# Mutational analysis of a nanobody designed against a head-tail adaptor protein

The target was a head-tail adaptor protein from Salinibacter ruber: MRLDERVTKLEKSVQTNQYGEKQVTYSESETVFAQVTRGTPSESRTAGREEETTSLTVVMRTSAAEGVTREDRLRWQGDDLEVQGRISNPDRSGFVTLETTRVR

The starting binder was a 120-residue nanobody (VHH): QVQLQESGGGLVQAGGSLRLSCAASGSTSNIVDYGWYRQAPGKQRELVAHSLIGRSPKYADSVKGRFTISRDNAKNTVYLQMNSLKPEDTAVYYCNALKERTSDGYYSYWGQGTQVTVSS

In silico complex, binder last:
Amino acid sequence: MRLDERVTKLEKSVQTNQYGEKQVTYSESETVFAQVTRGTPSESRTAGREEETTSLTVVMRTSAAEGVTREDRLRWQGDDLEVQGRISNPDRSGFVTLETTRVR
Amino acid sequence: QVQLQESGGGLVQAGGSLRLSCAASGSTSNIVDYGWYRQAPGKQRELVAHSLIGRSPKYADSVKGRFTISRDNAKNTVYLQMNSLKPEDTAVYYCNALKERTSDGYYSYWGQGTQVTVSS
């Protein structure tokens, strides 16, 4: 396992504007090392739909993934990734797999 | 605790080359990675290249084959050689260092940035 990609965790901030609307912003916090691989291109391939969103698998050490849950965001190479799932594999203890989709 | 100073930015014609330098000073002994980021107007800052100790350098797809990161450990300096420059490489380029803090935790230090402008 080579954890040689920089991945930055984002912290969510929610504020209510003068109209009562929630406004969400994200700021960079901690950078960790991870393995980033593309999901299969066919997983989202259906013509003309949001499936152009690329799925990315992000693997990092358990300590690096502390506090990362669904709907949290990461930044990789200038792209924001939204965490869709978190998998702890018993055969690879000490590592966490995050299933993500590119938001931008 | 770590200070980073970029230099080497400027105006260059498309197809040209520039070499950026980033001199590190202060408590540099536990720096494990140097990286170059860039930010164009209206865009998020993006990682361009980084040089993790003990590993081959990694590059963003948009710069592979054109940019080369290297280190001079005696001078605590990291370089970015940028060849075959394109107008889309126009950005402020930032040096970043990651210094070991804890298991898988790091302190992050940024330089002030240096402007690179590539004219068509």

The site lay mostly on the target's strands, including D4 to R6, E30 to F33, R61, R75 and D80, with neighbouring loop residues and the helical S63 and A64. Residues are numbered sequentially along each chain, not by an antibody scheme. All structures and mutation effects were inferred from computational prediction rather than measured. Each variant was made from, and compared with, the best design so far, termed the incumbent.

## H to F at position 50

Binder H50, in CDR2, hydrogen-bonded to the backbone of target D4 and rested against target R6. Predicted affinity fell sharply when it became phenylalanine. No reliable complex emerged, possibly because a phenyl ring cannot supply histidine's hydrogen bond.

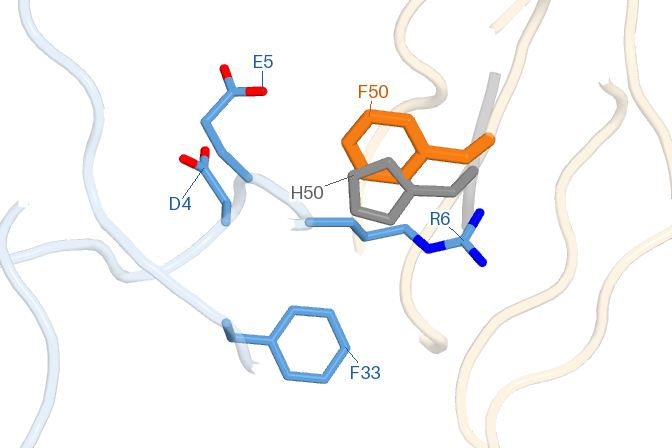
H to F at position 50 near target D4, R6 and F33, with the old side chain gray, the new one orange and target residues blue. Here and below, any dashes link polar atoms that lie close in one sampled model; the text counts only contacts that most of the models share.

## G to V at position 105

Binder G105, in CDR3, only grazed target E30. With valine there, the complex was predicted to form far more readily, and this variant became the incumbent. V105 packed against E30, probably filling space that glycine had left empty, although binder R45 lost its salt bridge to target E28.

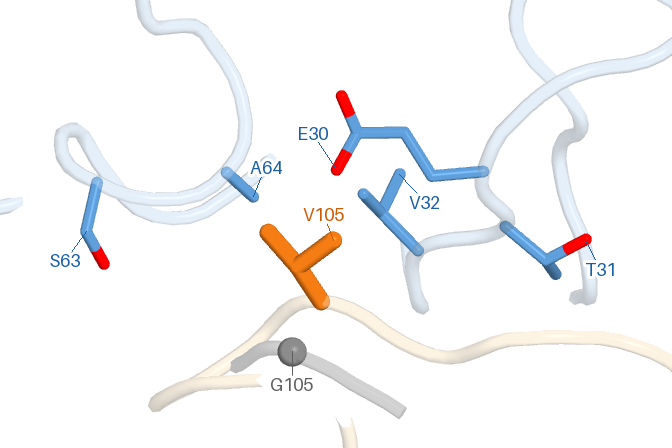
G to V at position 105, with target E30 to V32, S63 and A64.

## D to G at position 104

Binder D104, in CDR3, lay against target R61 and A64, formed a salt bridge with R61 and hydrogen-bonded to target S63. Its mutation to glycine impaired predicted binding. G104 merely brushed target T31, V32 and A64, suggesting that the lost side chain had anchored the loop.

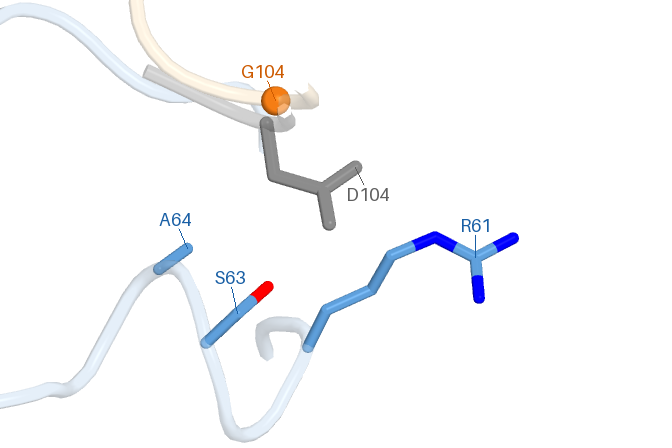
D to G at position 104, with target R61, S63 and A64.

## K to R at position 58

Binder K58, in CDR2, packed against target D4 and formed salt bridges with D4 and target E5. Substituting arginine gave a binder expected to perform much like the incumbent, which was retained. R58 kept the packing and the E5 bridge but not the D4 bridge, so either cation apparently suited this acidic patch.

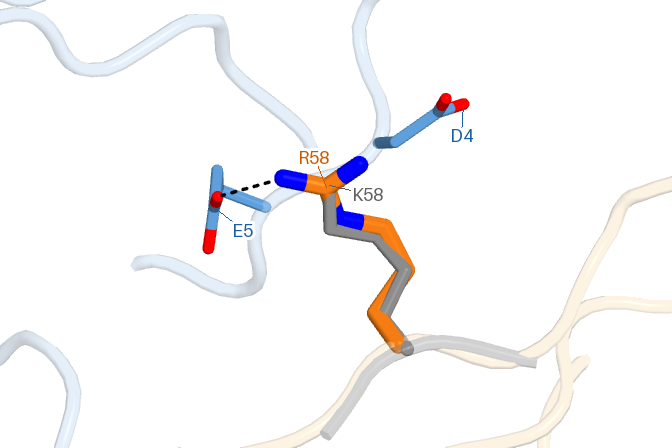
K to R at position 58, with target D4 and E5.

## G to N at position 35

Binder G35, in CDR1, made marginal contact with target R6. Modelled affinity dropped steeply with asparagine in its place. The binder had no dependable placement, and glycine's slight contact does not explain why.

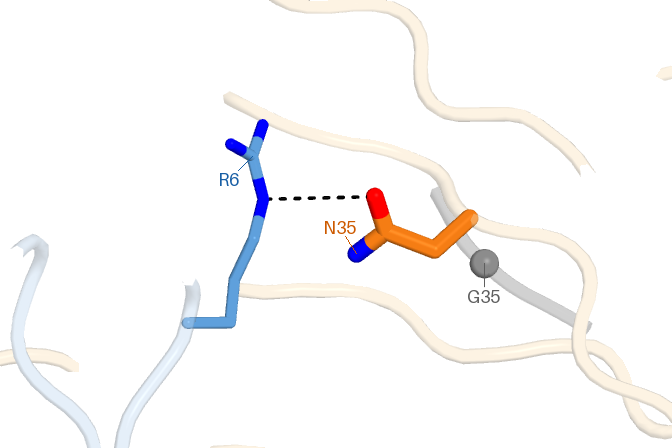
G to N at position 35, with target R6.

## Y to W at position 34 and N to G at position 96

Binder Y34, in CDR1, scarcely reached target R6, whereas binder N96, in CDR3, hydrogen-bonded to it. With both mutated, the complex was predicted to form far less readily. No credible arrangement was found; the missing hydrogen bond or the larger ring could have been responsible.

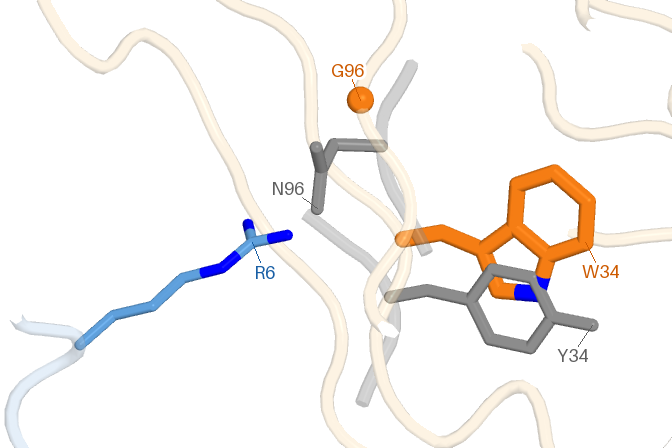
Y to W at position 34 and N to G at position 96, with target R6.

## L to M at position 52

Binder L52, in CDR2, lay against target F33. Methionine here weakened computed binding. M52 touched both F33 and target D4, so lost contact was not the explanation; the more flexible side chain may have been costlier to hold in place.

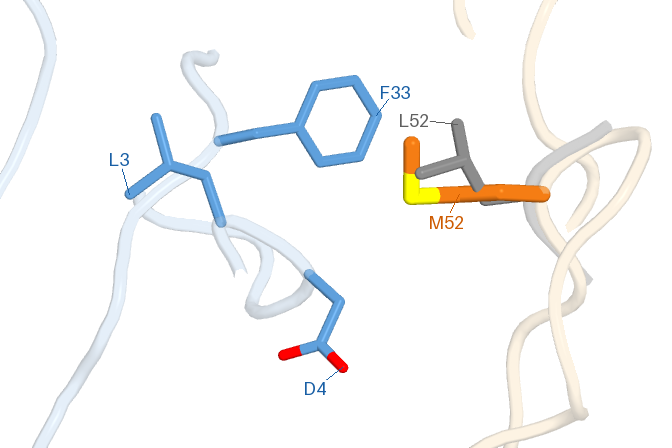
L to M at position 52, with target L3, D4 and F33.

## D to G at position 33 and K to T at position 58

Binder D33, in CDR1, formed a salt bridge with target R6 and packed against target F33, while binder K58 paired with target D4 and E5. Exchanging both gave a much weaker predicted binder. It found no convincing position on the target, perhaps because charge pairing was removed at both places, though neither mutation was tested alone.

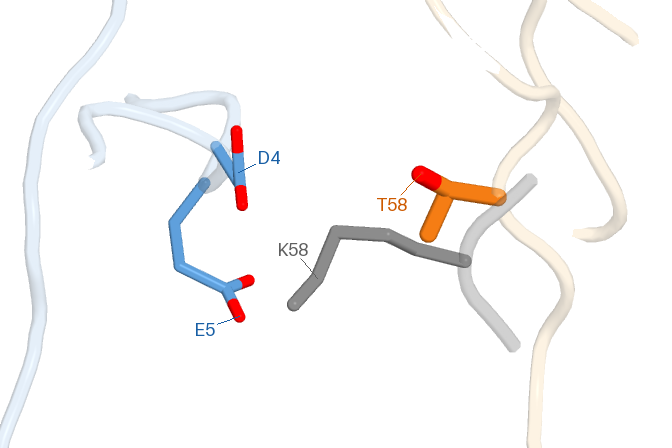
K to T at position 58, with target D4 and E5.

## L to F at position 98

Binder L98, in CDR3, nestled among target R6, T31 and F33. Predicted affinity decreased greatly with phenylalanine. The complex could not be modelled with confidence, suggesting that a rigid, larger ring did not fit where leucine had.

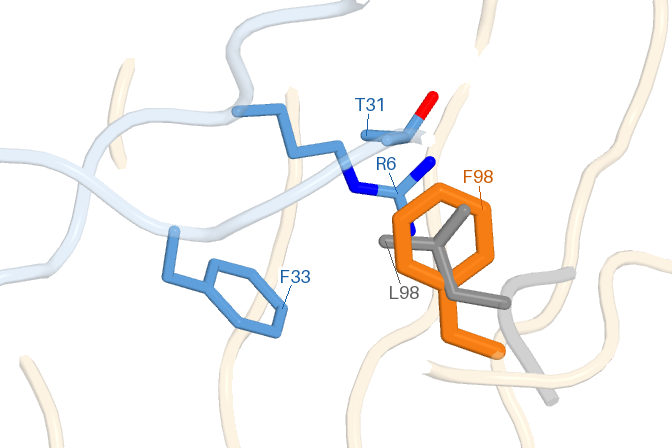
L to F at position 98, with target R6, T31 and F33.

## D to S at position 33 and G to Y at position 35

Binder D33 engaged target R6 and F33, and binder G35 lay just within reach of R6. After both mutations, the complex was predicted to form less readily. The binder shifted, leaving S33 without steady contact and Y35 skimming R6 and F33. Binder R101 gained packing against target E30, but binder V32 left F33 and binder Q44 left target R75. Tyrosine may have displaced the binder, although size alone cannot explain position 35, since the smaller asparagine had fared worse.

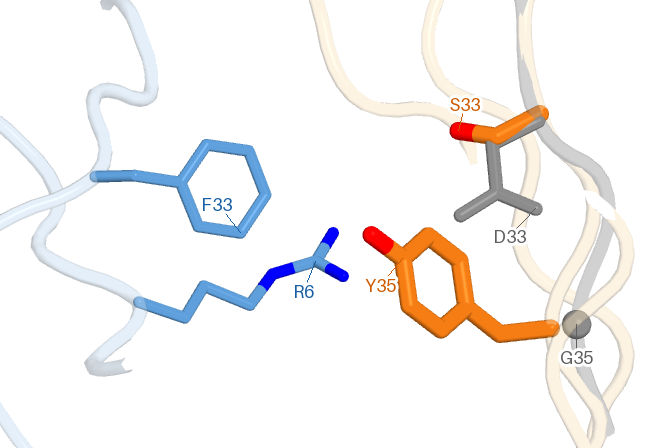
D to S at position 33 and G to Y at position 35, with target R6 and F33 and the old binder laid onto the new pose.

## D to S at position 33 and V to L at position 105

Here the mutation of binder D33, the partner of target R6 and F33, accompanied that of binder V105, which lay against target E30. The pair left predicted binding essentially unchanged, and the incumbent stood. S33 hydrogen-bonded to R6, while L105 packed against E30 and target A64. The salt bridge therefore seemed dispensable in this setting, although opposing effects might have cancelled.

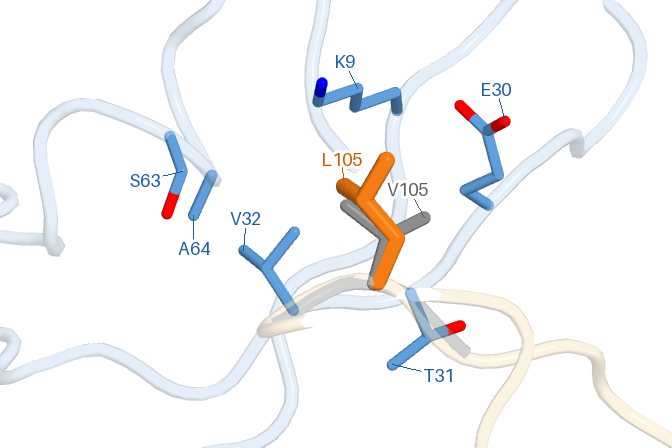
V to L at position 105, with target E30 to V32, S63 and A64.

## Y to I at position 106

Binder Y106, in CDR3, packed against target T31 and F33 and made a main-chain hydrogen bond with T31. Isoleucine produced a far weaker binder in the prediction. No trustworthy complex resulted. Because isoleucine retains the main-chain groups, the loss more likely began with the missing aromatic ring.

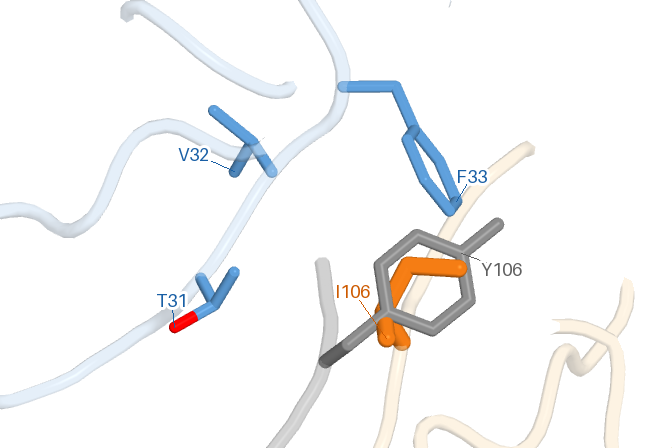
Y to I at position 106, with target T31, V32 and F33.

## R to K at position 101

Binder R101, in CDR3, formed a salt bridge with target E30. Predicted affinity increased with lysine, and this variant became the incumbent. K101 preserved the bridge and also packed against E30, suggesting that the slimmer cation fitted more closely.

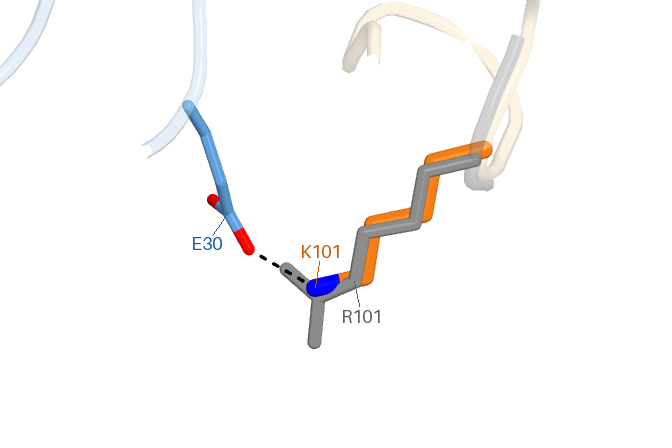
R to K at position 101, with target E30.

## Y to K at position 107

Binder Y107, in CDR3, had no persistent contact with the target. With lysine, the complex was predicted to form about as readily, and the mutation was not kept. K107 also lacked steady contact, consistent with a position outside the interface.

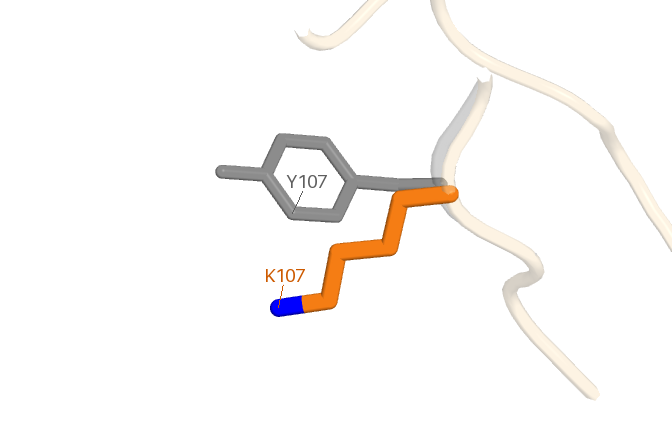
Y to K at position 107, with no target residue close enough to be drawn.

## R to Y at position 55 and S to E at position 103

Binder R55, in CDR2, sat near the like charge of target R2, and binder S103, in CDR3, grazed target S63. Together the mutations improved predicted binding, and both passed into the new incumbent. Y55 packed against target R2 and D4, while E103 remained marginal to S63. Replacing repulsion with packing is a plausible cause, but the contributions were not separated.

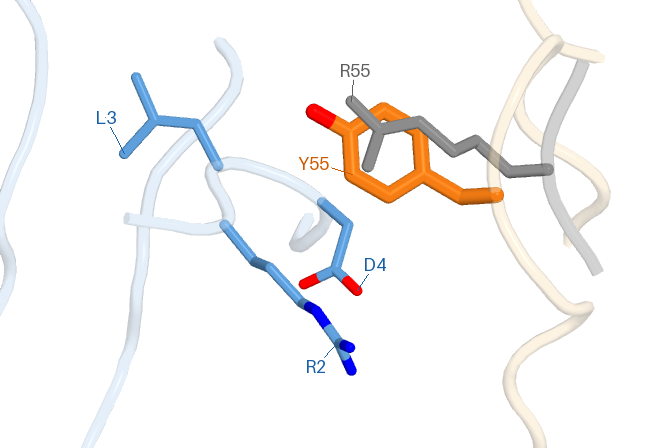
R to Y at position 55, with target R2, L3 and D4.

## N to A at position 96 and D to N at position 104

Binder N96 hydrogen-bonded to target R6, and binder D104 engaged target R61, S63 and A64. Replacing both gave a much weaker predicted binder. A96 hardly reached R6, and N104 kept its R61 packing and S63 hydrogen bond but lost the salt bridge and the A64 contact.

Elsewhere, binder H50 lost its hydrogen bond to target D4, and binder Y55 left target R2. Binder Y37, R45 and S108 gained contacts with target R6, E28 and T31, respectively, evidently without compensating. Either mutation may have driven the decline.

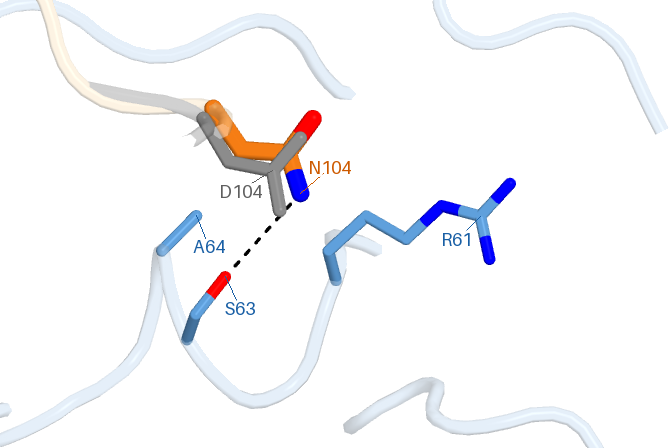
D to N at position 104, with target R61, S63 and A64.

## The final design

The best design carried G to V at position 105, R to K at position 101, R to Y at position 55 and S to E at position 103. Its interface was modelled with confidence, and its predicted binding far exceeded that of the start.

Its sequence was: QVQLQESGGGLVQAGGSLRLSCAASGSTSNIVDYGWYRQAPGKQRELVAHSLIGYSPKYADSVKGRFTISRDNAKNTVYLQMNSLKPEDTAVYYCNALKEKTEDVYYSYWGQGTQVTVSS

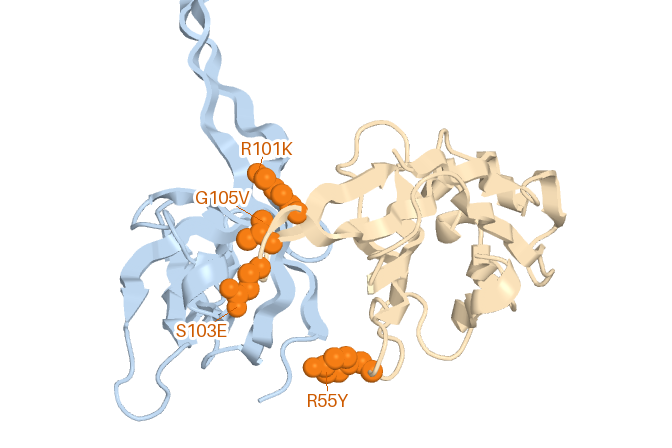
The final complex, with the target pale blue, the binder pale orange and side chains that differ from the start as orange spheres.

## What the target asks of a binder

Around target R6 and D4, the predictions favored polar partners: histidine at binder position 50, asparagine at 96, and aspartate at 33, where serine was tolerated alongside leucine at 105. Target F33 and its neighbours were best served by leucine at 52 and 98 and tyrosine at 106. Framework Y37 and Q44 added hydrogen bonds, to target R6 and to target R75, G78 and D80 respectively, but were never varied.

At the charged patches, the predictions favored lysine or arginine at binder position 58 for target D4 and E5, aspartate at 104 for target R61 and S63, and lysine at 101 with an aliphatic residue at 105 for target E30. Beside target R2, tyrosine at 55 was preferred to arginine, at least when accompanied by glutamate at 103.

They disfavored phenylalanine at 50 or 98, methionine at 52, glycine at 104 or 105, isoleucine at 106, and every variant that replaced G35 or N96, although N96 was only ever changed alongside another residue.